# Minibinder variants against a Bradyrhizobium DUF1360 protein

A serine stood out on the target, a DUF1360 domain-containing protein from Bradyrhizobium, offering a hydroxyl group amid a largely hydrophobic helical surface. All structures and effects described here came from computational prediction, and none was measured.

Target sequence: MPPKKRSALIKPAILIELACHTCMGTALGLGFALALTQLDAFGISRLIAHSPDPHITFMIFVGTLTLSFAVGSTLTGFVFTMMEER

Starting binder, 92 residues: NEKFSEEEVKELKRIVLKFFKKIMKIQLAFIRKLIKTQKPVPGPIKEIARILLFLVRQEVELAPEYLGPDEEVEEVAEEITEEIEEIEEALN

That serine, Ser68, formed hydrogen bonds with Gln27 in the binder's first helix and Glu59 in its second. Every edit was made to the binder, and each variant was built on and compared with the running best, initially the starting design.

## Glutamine 27 to tyrosine and leucine 34 to histidine

These first-helix edits likely disfavored complex formation, by a wide margin. Gln27 had hydrogen-bonded to the target's Ser68 and Thr64 backbone, while Leu34 lay against target Thr57 and Ile60. The variant could not be placed reliably, so crowding by tyrosine and the polarity of histidine both remained possible causes. Neither edit was kept.

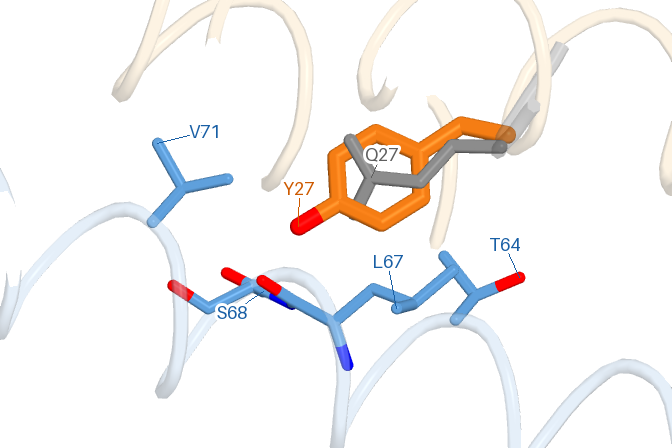
Glutamine 27 (gray) to tyrosine (orange), with target Thr64, Leu67, Ser68 and Val71 (blue). The close-ups each come from a single predicted structure, whose polar contacts are dashed; the description keeps to bonds found in a majority of the models.

## Glutamate 2 to proline

For binding to the target, this edit was predicted to be favorable. Glu2, in the N-terminal loop, had only grazed target Lys11, and proline made no lasting contact, so the contacts did not explain the gain. The variant became the running best.

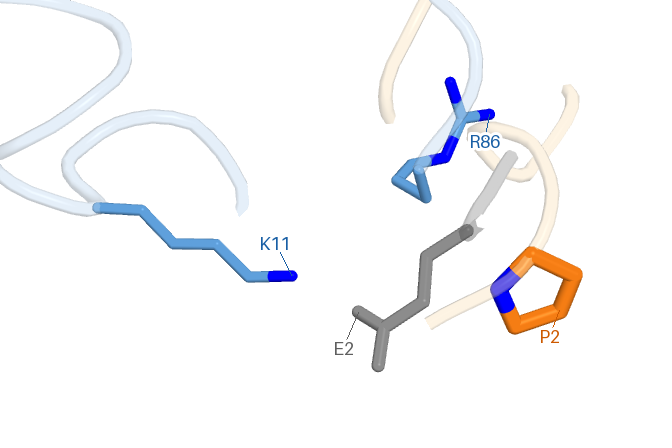
Glutamate 2 to proline, with target Lys11 and Arg86.

## Glutamate 11 to tryptophan and leucine 12 to isoleucine

When these first-helix edits were modeled, the complex was essentially unaffected. Position 11 exchanged target Leu9 for Lys11 and Leu15. Position 12 still met target Ile14 and Phe78 but traded Leu18 for Met82, suggesting that one hydrophobic arrangement had replaced a comparable one. The running best stood.

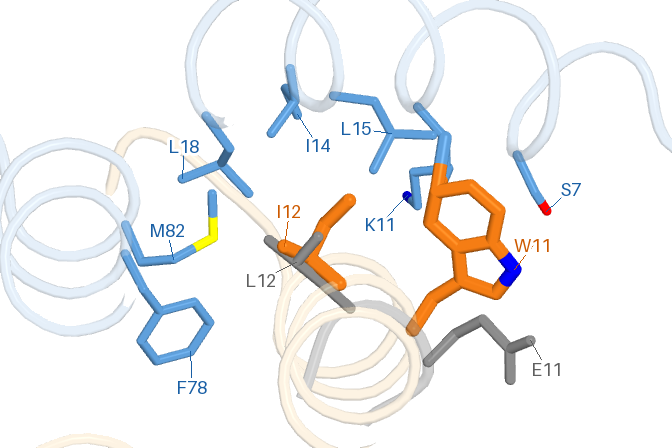
Glutamate 11 to tryptophan and leucine 12 to isoleucine, with target Lys11, Ile14, Leu15, Leu18, Phe78 and Met82.

## Leucine 52 to glutamate

This variant was expected to bind the target far worse. Leu52, in the second helix, had rested against target Phe61 and Thr64. Glutamate retained only Thr64, and nearby binder residues lost contacts with target Leu47, Ile48 and His50. A carboxylate was probably costly to bury in this nonpolar patch, and the edit was dropped.

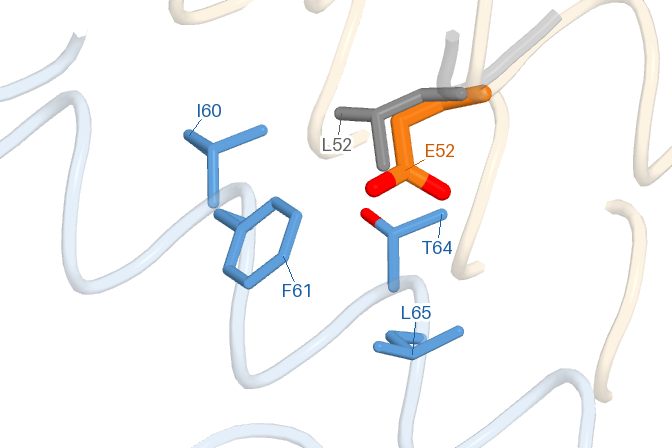
Leucine 52 to glutamate, with target Ile60, Phe61, Thr64 and Leu65.

## Leucine 12 to tryptophan and tyrosine 66 to methionine

In silico, this pair sharply lowered predicted affinity. Trp12 kept leucine's partners, reached target Ile10, Leu15 and Met82, and hydrogen-bonded to the target's Leu9 backbone. In the second helix, Met66 touched target Leu75, Thr76 and Val79, as tyrosine had. The added contacts gave no explanation for the loss, which could not be assigned to either edit. Both were discarded.

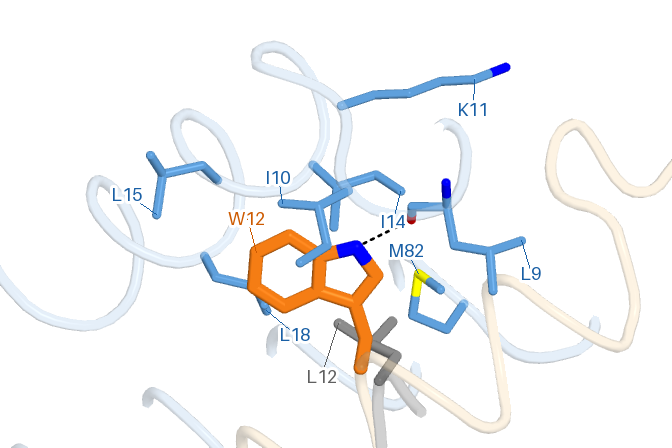
Leucine 12 to tryptophan, with target Leu9, Ile10, Ile14, Leu15, Leu18 and Met82.

## Tyrosine 66 to leucine

The predicted consequence of this edit was greatly weakened binding. Leucine held target Leu75 and Val79 but lost Thr76. Elsewhere, binder Phe20 gained target Leu75, while contacts with target His50, Pro52 and Leu65 fell away. Tyrosine's particular shape and reach may have helped seat the binder, and it stayed in the running best.

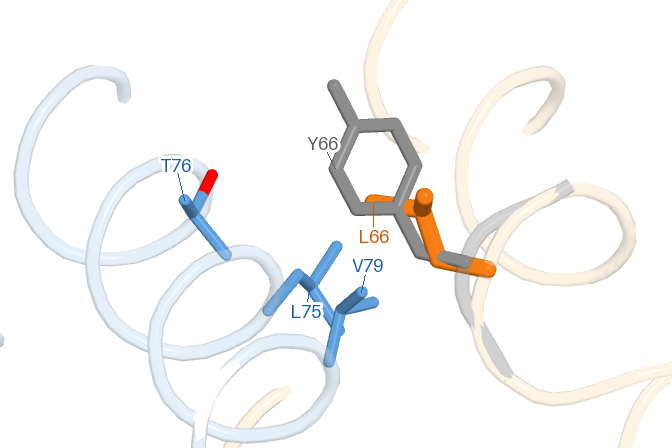
Tyrosine 66 to leucine, with target Leu75, Thr76 and Val79.

## Isoleucine 48 to valine

This second-helix edit likely disfavored complex formation. The binder's isoleucine had touched target Leu47 and Ile48, whereas valine reached only Leu47. Being one carbon smaller, it probably filled this hydrophobic space less well. It was not carried forward.

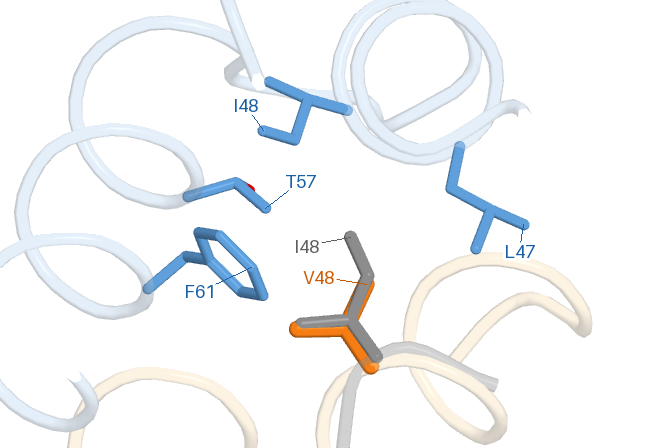
Isoleucine 48 to valine, with target Leu47, Ile48, Thr57 and Phe61.

## Asparagine 1 to glycine

The computed effect of this edit on target binding was favorable. At the tip of the N-terminal loop, asparagine had brushed target Lys11, and glycine made equally faint contact with target Glu85. Neither accounted for the improvement. Gly1 joined Pro2 in the running best.

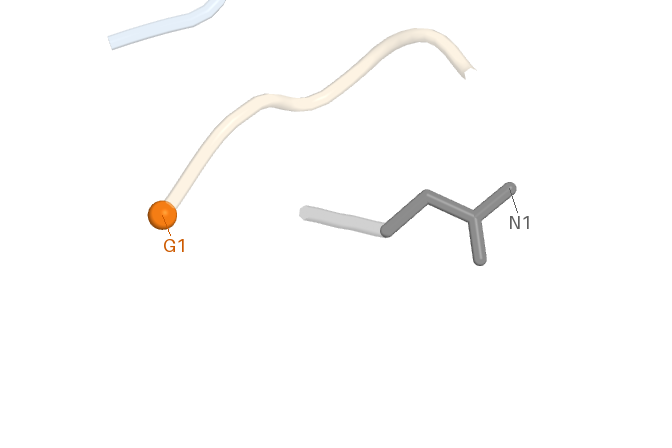
Asparagine 1 to glycine, with the old binder laid onto the new pose and no target residue near enough to draw.

## Leucine 34 to methionine and proline 44 to lysine

When this pair was modeled, the complex was strongly destabilized. Leu34 had covered target Thr57 and Ile60, and Pro44, early in the second helix, had met target Leu47 and His50. No dependable binding arrangement emerged for the variant. Either longer, more flexible side chain might have spoiled the fit, and both were rejected.

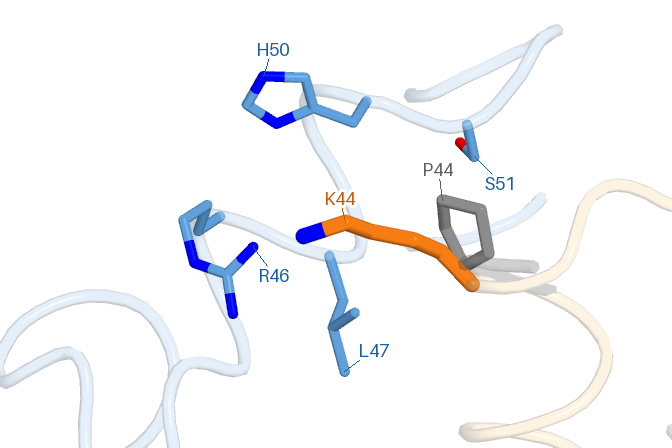
Proline 44 to lysine, laid onto the earlier design's pose, with target Arg46, Leu47, His50 and Ser51.

## Glutamate 47 to methionine

This variant was predicted to bind about as well as the running best. Both side chains leaned on target Leu47 from the second helix, suggesting that the contact did not depend on charge. Glutamate was retained.

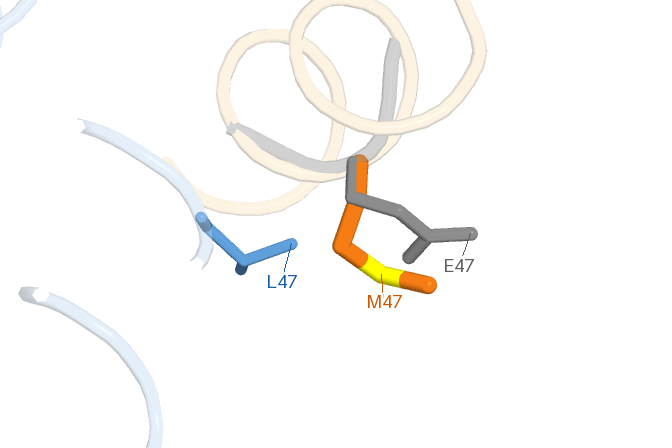
Glutamate 47 to methionine, with target Leu47.

## Glutamine 27 to valine and isoleucine 48 to aspartate

In silico, these edits greatly reduced expected affinity. The variant's position on the target was too uncertain to show new contacts. Valine's side chain could not reproduce glutamine's hydrogen bonds to target Thr64 and Ser68, and aspartate put a charge where isoleucine had met target Leu47 and Ile48. Either could have been responsible, and neither was kept.

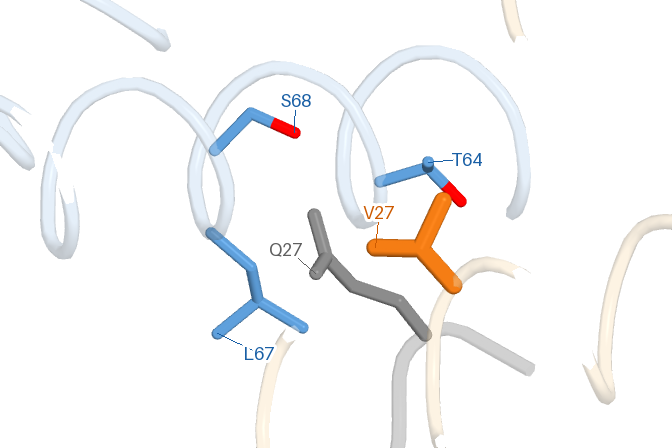
Glutamine 27 to valine, with target Thr64, Leu67 and Ser68.

## Isoleucine 15 to phenylalanine and tyrosine 66 to tryptophan

The modeled consequence of these edits was much weaker binding. In the first helix, Phe15 pressed against target Ile10 and Leu15, which isoleucine had only skimmed, and Trp66 kept tyrosine's partners. However, binder Phe19 lost target Thr22, and binder Pro44 lost target His50. Extra bulk at either position may have shifted the binder. The running best was unchanged.

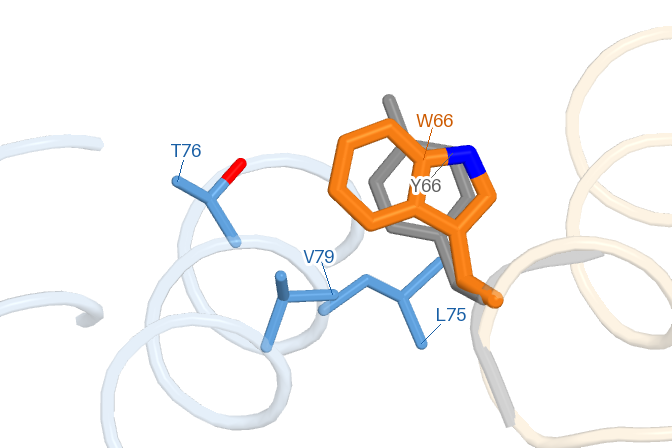
Tyrosine 66 to tryptophan, with target Leu75, Thr76 and Val79.

## Phenylalanine 20 to valine and isoleucine 45 to threonine

Together, these edits likely favored complex formation. Val20, in the first helix, kept target Val71 and added Leu75. In the second, Ile45 had sat against target Ser51, Pro52 and Thr57, whereas threonine only grazed the first two. Binder Ile48 meanwhile left target Ile48 for Thr57 and Phe61. Smaller side chains may have let the helices settle better, although neither edit was tested alone. Both entered the running best.

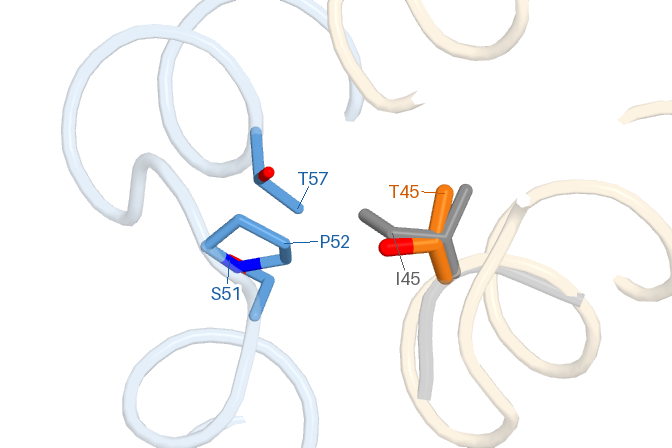
Isoleucine 45 to threonine, with target Ser51, Pro52 and Thr57.

## Isoleucine 15 to glutamine

On predicted target binding, this edit had no clear effect. Glutamine gave up isoleucine's contact with target Leu15 and lightly touched Ser7 and Ile10, while binder Lys3 picked up target Arg86. The position seemed to tolerate a polar residue, but the edit was not adopted.

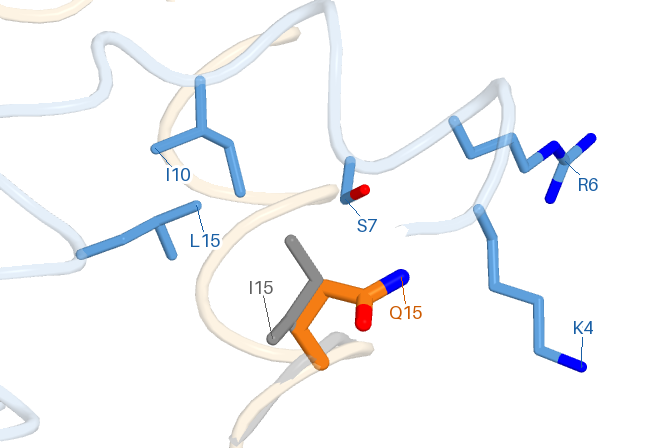
Isoleucine 15 to glutamine, with target Ser7, Ile10 and Leu15.

## Glutamine 38 to tyrosine

When this edit was modeled, the complex was about as stable as before. From the loop between the helices, both residues lay against target Pro52. A hydrogen bond to target Thr57 gave way to one with the Asp53 backbone, plausibly an even exchange. Gln38 stayed.

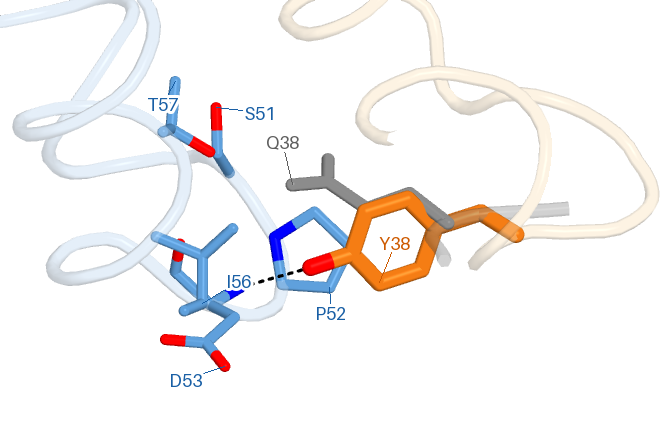
Glutamine 38 to tyrosine, with target Pro52, Asp53 and Thr57.

## Isoleucine 23 to methionine

This variant was expected to bind the target about equally well. Methionine, in the first helix, preserved isoleucine's contacts with target Leu67 and Val71 and added Ala70. Its greater flexibility may have offset the extra reach. The edit was set aside.

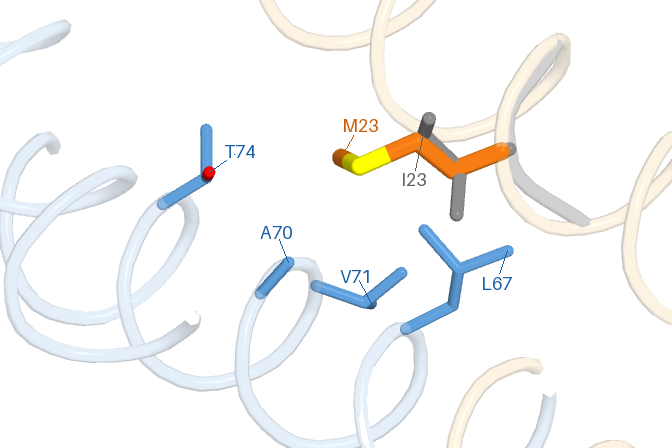
Isoleucine 23 to methionine, with target Leu67, Ala70, Val71 and Thr74.

## Leucine 55 to tyrosine and glutamate 59 to serine

In silico, these second-helix edits left predicted affinity about the same. Tyr55 met target Leu65 as leucine had. Ser59 lost glutamate's hydrogen bond to target Ser68 and only brushed Ser68, Val71 and Leu75. The first helix gained contacts with target Thr64 and Thr74 and shed others with Ile56, Gly63 and Leu67. The hydrogen bond thus appeared dispensable, at least in this pairing. Neither edit was carried forward.

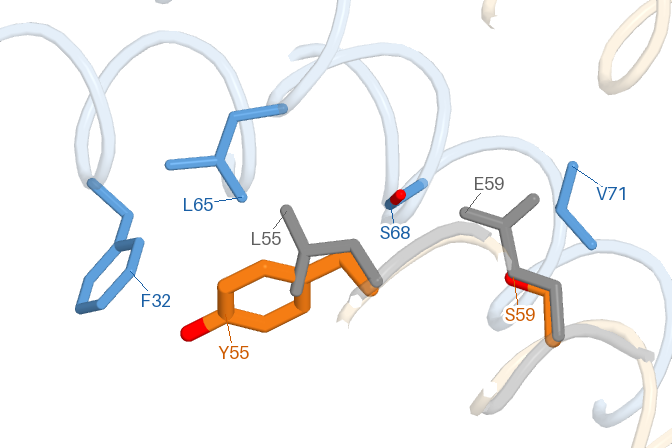
Leucine 55 to tyrosine and glutamate 59 to serine, with target Phe32, Leu65, Ser68 and Val71.

## The overall best design

The best design combined asparagine 1 to glycine, glutamate 2 to proline, phenylalanine 20 to valine and isoleucine 45 to threonine. It was predicted to bind far better than the start, and its interface was modeled with confidence.

Final sequence: GPKFSEEEVKELKRIVLKFVKKIMKIQLAFIRKLIKTQKPVPGPTKEIARILLFLVRQEVELAPEYLGPDEEVEEVAEEITEEIEEIEEALN

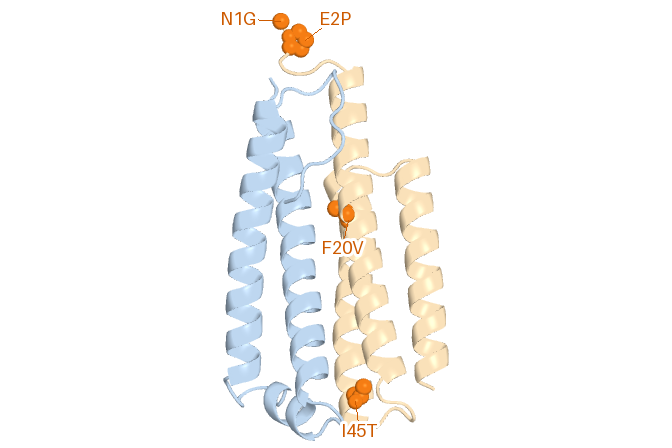
The final complex, with the target pale blue, the binder pale orange and side chains that differ from the start as orange spheres.

## What this target wants from a binder

The predictions favored a long hydrophobic face on two helices. Single edits supported three binder positions most directly: nonpolar Leu52 against target Phe61 and Thr64, Ile48 with its full reach near target Leu47, and aromatic Tyr66 across target Leu75, Thr76 and Val79. Paired edits gave less certain support to Gln27 as a hydrogen-bond partner for target Thr64 and Ser68, and to nonpolar Leu34 and Pro44.

The predictions also preferred the smaller Val20 and Thr45 together, and Gly1 and Pro2 for reasons the contacts left open. Binder positions 11, 12, 15, 23, 38, 47, 55 and 59 each tolerated a substitution without benefit. The modeled results argued against placing a negative charge at position 52, shortening Ile48, replacing Tyr66 or adding bulk merely to make more contacts.